# Side-chain replacements in a minibinder against a Triticinae serine protease

Target, a serine protease sequence from Triticinae: MKTNPDPRVLAIAKKARRSVVQTLLIKIIYGKEVCVMTGSGFIMKNRGFDGLVMTNNHVLEWEKEAFDRSQDKVLVRMACEKGGVEQRRGNVLFQDPFVDIAVIHIGKYSEPLPPALSFTPRSRELPVGTSAIAIGYCDADEFAPPGVQALAR

Starting minibinder: SAEERARALKEFPQIPAAYAELEDFLEEVRKRRPSPELDEVLEIVKKIANAEPGSEEDYEKMEEYRENNVDKEEFAQMIRERAGGGVVIIVVAS

Here is the predicted structure of the unmutated complex.
């Protein structure tokens, strides 16, 4: 049975959802570009029409192969406020495989980027009872609004 | 490169914060399975959590520890849980 979501949490989730993006890893397989992996990321810095996305490093790797900047591509797909979706090639600026973080520069979208999401506090420092929300993309070939899941603490 | 890592640690505070979460995890591991190798790794992790870049040797030691001492699945799961695992986690103050 579903629990009734807290309306305040849902409003925050809807606002934050605008700043969640989908990543698509494109590799050359037998001479063809193939999307082999999708993931989620979020706007970590907004400079207007360009900015930075943070995502997991593992969404940029496939079958133990590291991201090859000379052959591989990452596309970043965003929903537009005017409707529809846009995707553009991102430029991978930094990867740290040990903590599974990557930073991607994006730009050239038709609209200003969504707001950057705030940095979360260290988990140990959160008060007991703090609400948490998980937002992400679950399927590789469908662009759908990110799912929302409230996590009780 | 070392310069890229140093610059990234300054520009992206999320990276030192991820190392702080890793520090907390590895301290729990140390309680169960102490070792000199883990002590060395923890010192490196603490340094990076304070935004001080590690050397290439430091990263090699961390990778070697992970490869030799762990259920890779347990370590990867810990990273996914603390770093969001491809999911954006938003904390709402109550």

All structures and binding outcomes below were computed, not measured.

## 1. E21→T/L22→M

The starting design served as the first template. In its helix 2, E21 lay against target R122 and hydrogen-bonded to the side chain and backbone of target S123, while L22 touched target F98.

In this variant, the predicted interaction with the target was greatly weakened. No reliable complex emerged. Threonine may have been too short to reach S123, although the methionine could also have contributed.

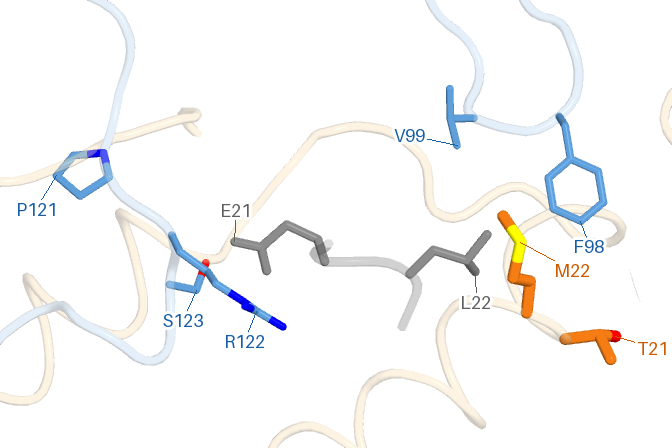
E21→T/L22→M laid onto the template's pose near target F98, R122 and S123, with old side chains gray, new ones orange and target residues blue. Dashes in these pictures mark polar contacts in a single prediction; only those that persist from model to model count as bonds in the text.

## 2. A8→I/A20→E

Binder A8, in helix 1, rested on target F94. Binder A20, in helix 2, touched target R122 and hydrogen-bonded to it through the backbone.

Against the target, this form was predicted to perform worse than the template. Its placement was uncertain. Branched isoleucine might have crowded F94, but its effect could not be separated from that of the glutamate.

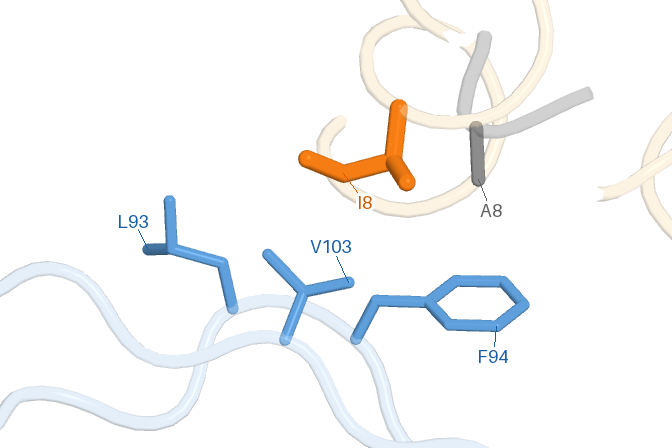
A8→I beside target L93, F94 and V103.

## 3. Q14→D/V88→Y

Q14, in binder helix 2, contacted target M54 and F119. V88, in the binder's strand, sat against target V20 and F42 and paired its backbone with target I135.

These replacements left the modelled hold on the target looser than the template's, with no dependable pose. Either was a plausible cause: aspartate brought charge toward nonpolar residues, and tyrosine needed much more room than valine.

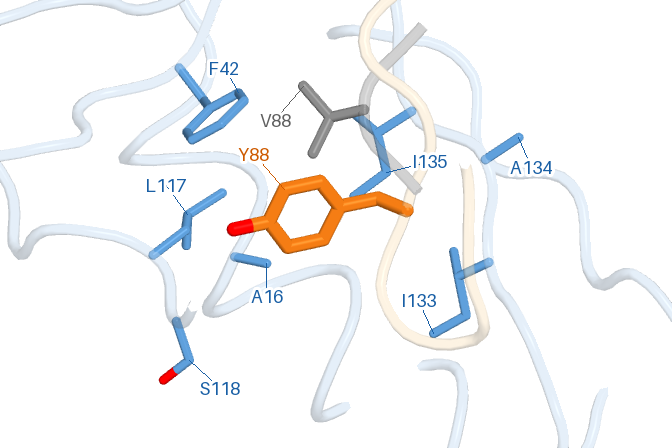
V88→Y laid onto the template's pose near target F42, I133 and I135.

## 4. F12→M/Y19→I

F12, in a binder loop, nestled among target M44, L52 and V103. Y19, in binder helix 2, lay against target D96, F98 and V99 and hydrogen-bonded to D96.

Carrying both replacements, the binder was severely impaired in predicted binding relative to the template. It could not be placed with confidence. Both new residues were hydrophobic, which suggested that aromatic shape, the tyrosine hydroxyl or both supplied something that greasiness alone could not.

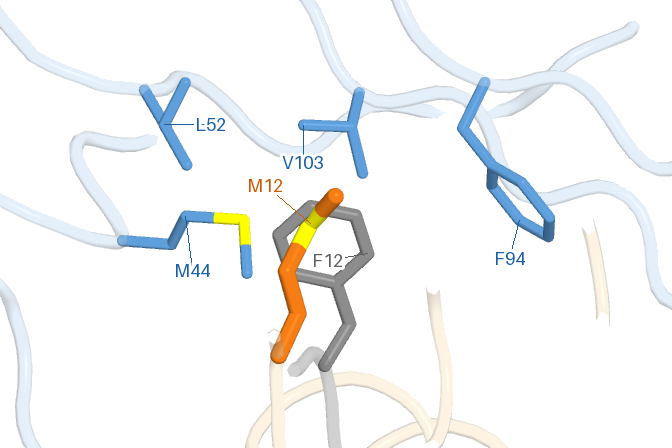
F12→M among target M44, L52, F94 and V103.

## 5. I15→T/A83→E

Binder I15, in helix 2, contacted target F94 and I101. Binder A83, in helix 5, only grazed target N56 and V99.

The pair sharply lowered computed affinity compared with the template, and the new contacts could not be trusted. Threonine may have put a hydroxyl into a nonpolar patch, where shedding water is costly, though the added glutamate could have shared the blame.

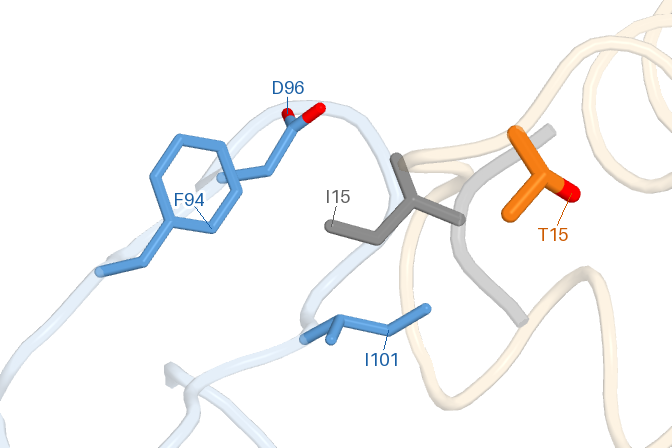
I15→T laid onto the template's pose near target F94, D96 and I101.

## 6. E63→S/V91→T

E63, in binder helix 4, brushed target F98. V91, in the binder's strand, lay against target T120, L126 and T130.

In this variant, the predicted interaction was strengthened, and the design became the template. S63 still skimmed F98, T91 kept only T130, and binder A20 lost its backbone hydrogen bond to target R122. These contacts did not explain the gain, and neither replacement could be credited alone.

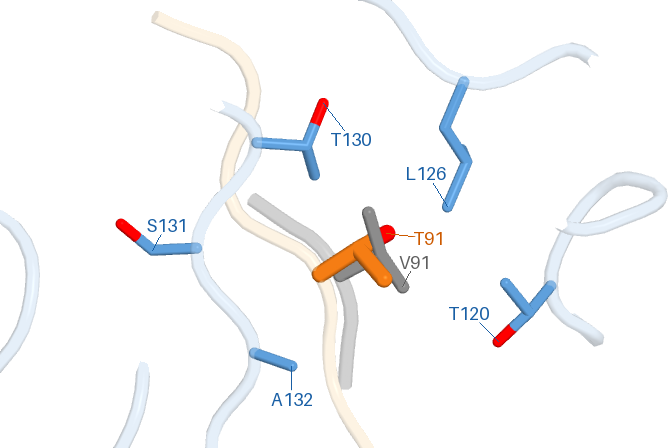
V91→T beside target T120, L126 and T130.

## 7. A17→Y/R66→A

Binder A17, in helix 2, touched target F119. Binder R66, in helix 4, lay against target F98 and hydrogen-bonded to its backbone.

This form was predicted to perform far worse than the new template. Y17 met target P121 instead of F119, and A66 made no lasting contact. Alanine could not reproduce arginine's reach or its side-chain hydrogen bond, and the tyrosine was perhaps too large for the space beside F119.

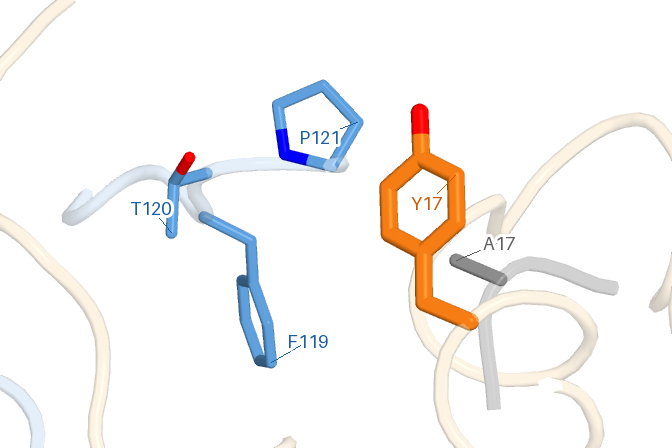
A17→Y beside target F119, T120 and P121.

## 8. I15→A/Y19→L

These positions lay about a turn apart on binder helix 2. I15 touched target F94 and I101, and Y19 covered target F98 and V99 while hydrogen-bonding to D96.

The replacements left the computed hold much looser than the template's. No trustworthy arrangement was found. Alanine probably left a hydrophobic space unfilled, while leucine, like isoleucine earlier at position 19, offered neither a ring nor a hydroxyl.

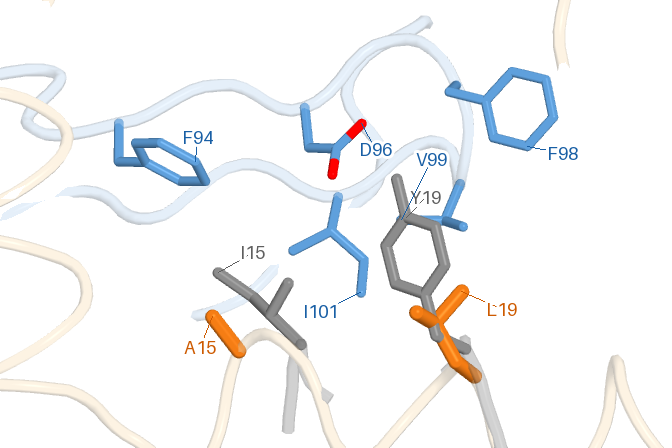
I15→A/Y19→L laid onto the template's pose near target F94, D96, F98 and I101.

## 9. D24→Q/E81→D

D24, in binder helix 2, formed salt bridges with target R122 and R124. E81, in binder helix 5, scarcely reached target R153.

With these replacements, the binder was impaired in modelled binding relative to the template. Neither new residue held a steady contact. Since E81 had been marginal, the likelier cause was the loss of negative charge beside the target's arginines.

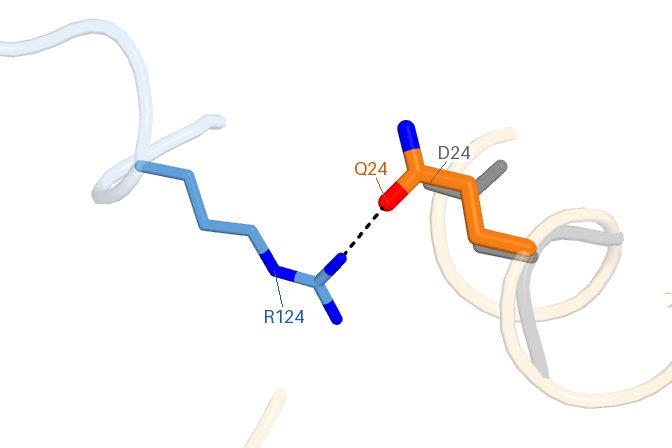
D24→Q near target R124, with the old binder laid onto the new pose.

## 10. T91→S/S94→W

T91, in the binder's strand, touched target T130. S94, the binder's last residue, had no regular partner on the target.

Together the replacements lowered expected affinity relative to the template. The pose shifted, and neither S91 nor W94 settled against the target. Losing threonine's methyl group may have loosened the strand, while the large tryptophan found no surface to cover in return.

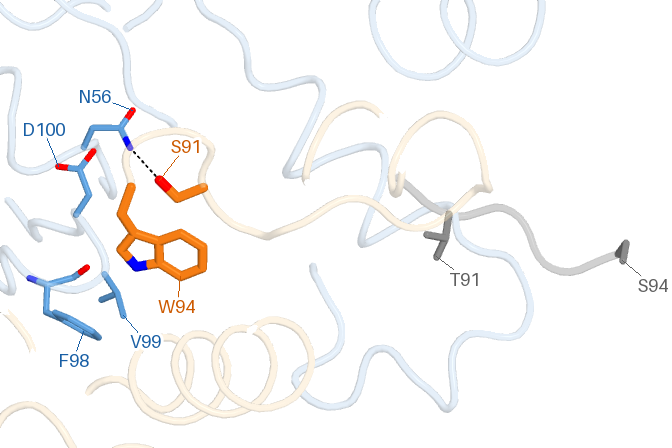
T91→S/S94→W with target N56, F98, V99 and D100, the old binder laid onto the new pose.

## 11. A20→E/V87→T

Binder A20, in helix 2, rested against target R122, and binder V87, in the strand, against target A134.

In this variant, the modelled interaction was weaker than the template's. The binder moved: E20 gained a salt bridge with R122, but T87 had no stable contact. A more polar strand may have cost more than the bridge returned. However, variant 2 also carried A20→E and also lost ground, so the glutamate itself remained suspect.

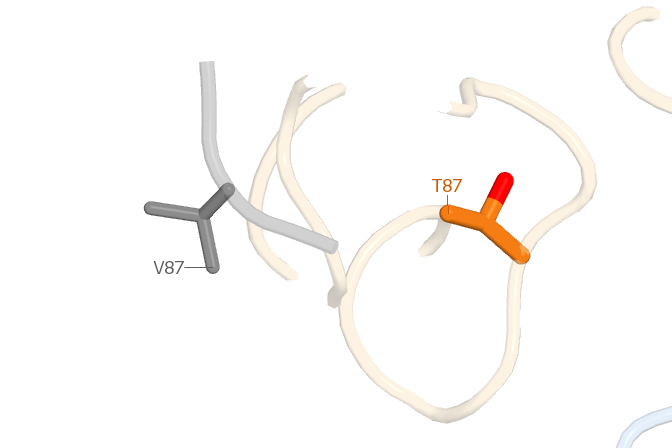
V87→T with the old binder laid onto the new pose and no target residue near enough to draw.

## 12. D24→W/T91→A

In the template, binder D24 paired its charge with target R122 and R124, and binder T91 touched target T130.

Against the target, this form was computed to perform worse than the template. In an altered pose, W24 only grazed R124, and A91 lightly met target I12 and A16. As with glutamine at position 24, the missing salt bridges offered a likely reason, though trimming residue 91 may also have mattered.

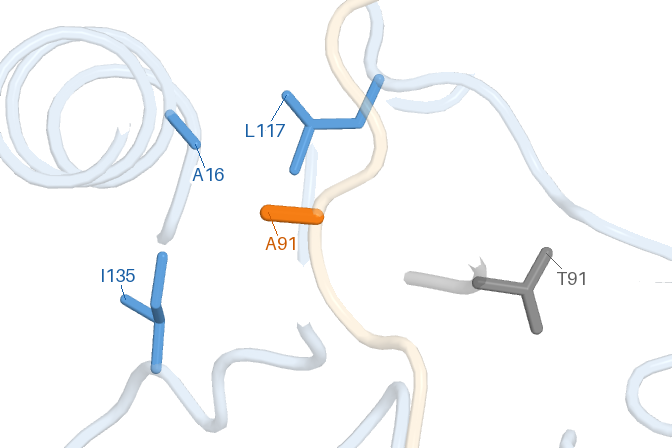
T91→A near target A16, L117 and I135, with the old binder laid onto the new pose.

## 13. R5→H/E21→D

R5, in binder helix 1, made glancing contact with target F94. Binder E21 lay against target S123 and hydrogen-bonded to its side chain and backbone.

The pair left the predicted hold about as it was, and the template was kept. H5 settled onto F94 and hydrogen-bonded to target D96, whereas the shorter D21 only brushed target R122 and S123. A gain in helix 1 may have offset a loss in helix 2, so neither replacement was shown to be neutral alone.

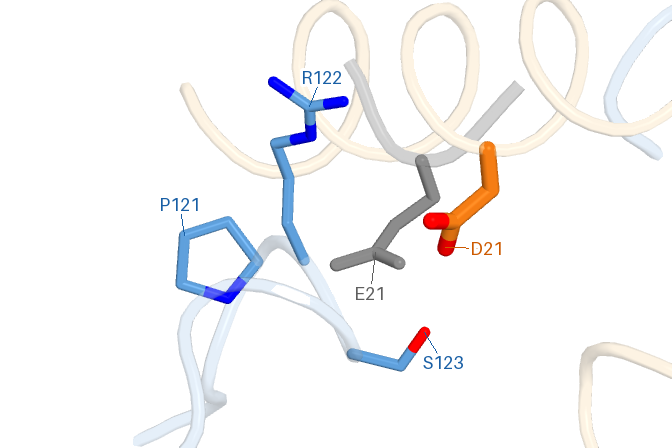
E21→D beside target P121, R122 and S123.

## 14. I90→R/A93→L

I90, in the binder's strand, contacted target A16 and I135 and paired its backbone with target I133. A93, in the binder's tail, had no steady contact.

Carrying I90→R/A93→L, the binder was greatly improved in predicted binding and became the template. In a shifted pose, R90 hydrogen-bonded to target S123 and lay along L126 and A132. L93 contacted target D6 and V9 and made a backbone hydrogen bond to target R8.

The strand appeared to have slipped by a residue, with binder V87 now on target V20 and F42. Binder A20 also regained its backbone bond to target R122. Arginine probably suited its new site by combining a long nonpolar stem with a polar tip, and leucine may have anchored the tail, but their contributions were not separated.

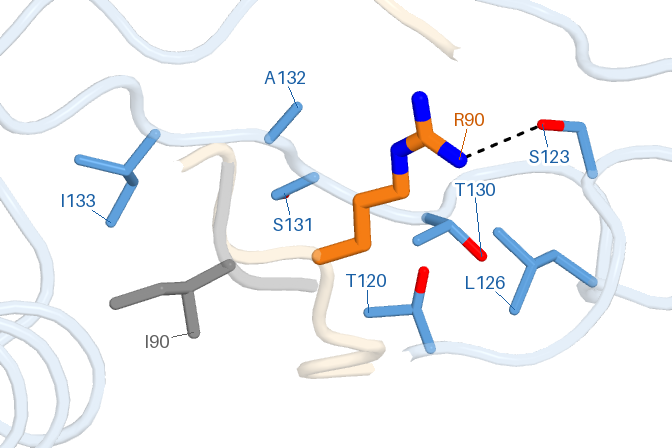
I90→R beside target S123, L126, A132 and I133.

## 15. E21→K/R82→V

Binder E21 touched target R122 and S123 and still hydrogen-bonded to the latter. R82, in binder helix 5, only just reached S123.

These replacements cut predicted affinity steeply relative to the new template, leaving no credible pose. Lysine could not accept glutamate's hydrogen bonds and was probably repelled by R122, although an effect of V82 could not be excluded.

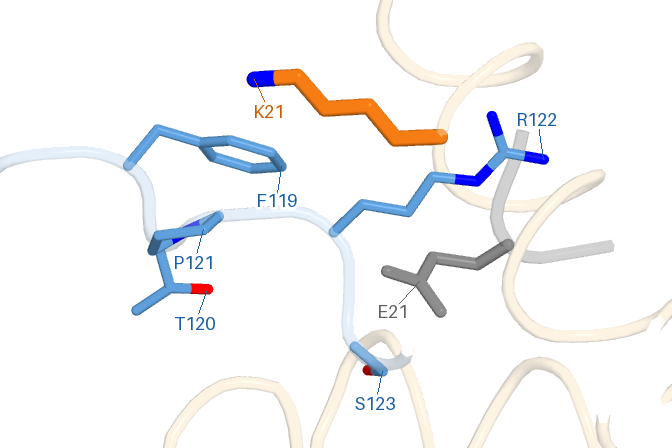
E21→K laid onto the template's pose near target P121, R122 and S123.

## 16. Y19→H/G85→N

Binder Y19 lay on target D96, F98 and V99, hydrogen-bonding to D96. G85, in the loop before the binder's strand, shared a backbone hydrogen bond with target D100.

In this variant, the computed interaction was far weaker than the template's, and the geometry was unresolved. Histidine may have been too short to stand in for tyrosine. The loop might also have needed a backbone conformation that glycine adopts most easily.

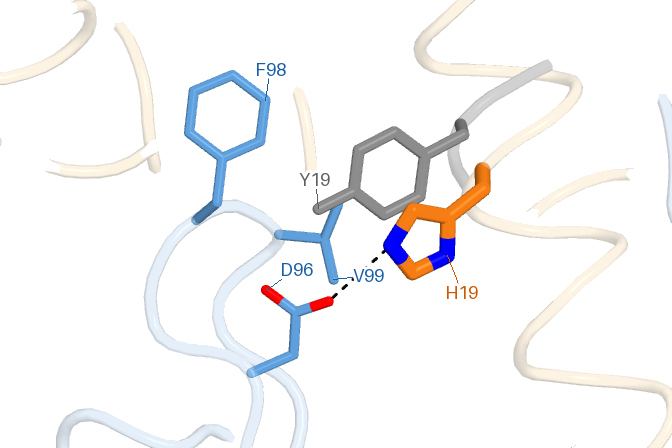
Y19→H beside target D96, F98 and V99.

## 17. I15→V/T91→V

Binder I15 contacted target F94 and I101, while binder T91 now paired its backbone with target S131.

This form was predicted to perform on a par with the template, which was retained. V15 kept the same partners, V91 kept the backbone bond and added target V9 and I12, and binder F12 gained target F94. Valine seemingly preserved enough nonpolar bulk at position 15. Because the strand had moved, T91→V did not restore the starting contacts, and its new ones brought no evident net gain.

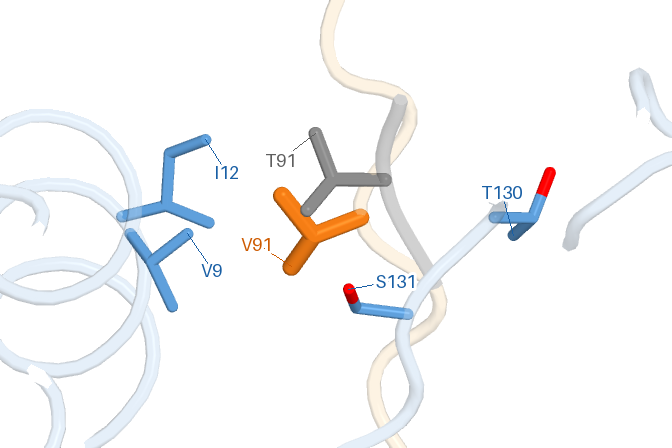
T91→V beside target V9, I12, T130 and S131.

## 18. E4→I/R90→M

E4, in binder helix 1, formed a salt bridge with target R69. Binder R90 hydrogen-bonded to target S123 and lay along L126 and A132.

The pair left the expected hold far looser than the template's. I4 had no persistent contact. M90 touched target T120, L126 and A132 but lacked the bond to S123, and binder R66 lost its bond to the backbone of target F98. Nonpolar contact apparently could not make up for these polar interactions, though which loss mattered most was unclear.

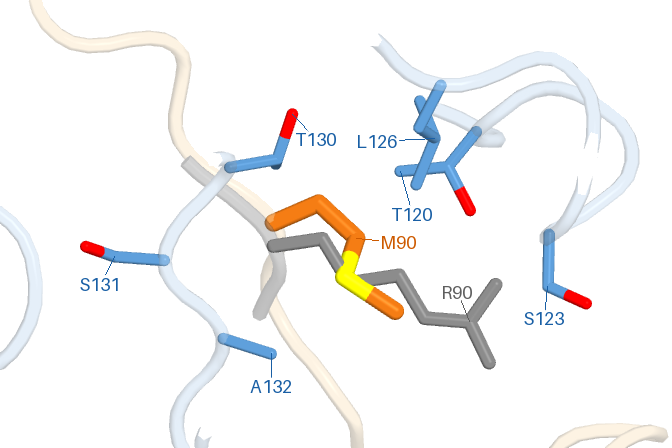
R90→M beside target T120, S123, L126 and A132.

## What the predictions favored

The best design overall was variant 14, which carried E63→S/I90→R/V91→T/A93→L and was predicted to bind far better than the start.

Final sequence: SAEERARALKEFPQIPAAYAELEDFLEEVRKRRPSPELDEVLEIVKKIANAEPGSEEDYEKMSEYRENNVDKEEFAQMIRERAGGGVVIRTVLS

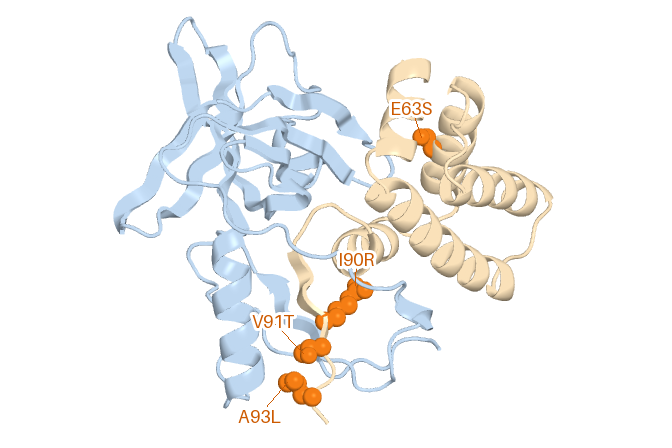
The whole final complex, with the target pale blue, the binder pale orange and side chains that differ from the start as orange spheres.

The predictions favored hydrophobic cover for the target surface around F94, F98, V99 and I101. On the binder, that meant isoleucine or valine at 15 and tyrosine at 19, which also hydrogen-bonded to target D96. Nearby, the best design kept phenylalanine at 12 and small alanines at 8 and 17.

Around this core, they favored complementary polar groups: binder E21 for target S123, binder D24 for target R122 and R124, binder E4 for target R69, and binder R66 for the backbone of target F98.

Beyond binder G85, the favored strand paired its backbone with target I135, I133 and S131 through V87, I89 and T91 respectively. Valine also appeared acceptable at 91, while arginine at 90 and leucine at 93 extended the interface.

The predictions disfavored variants that removed the acid at binder position 21 or 24, replaced Y19, made position 15 tiny or polar, enlarged 8, 17 or 88, put glutamate at 20, or traded the polar contacts at 4, 66 and 90 for nonpolar side chains. Because every replacement was tested alongside another, each single-position preference remained an inference.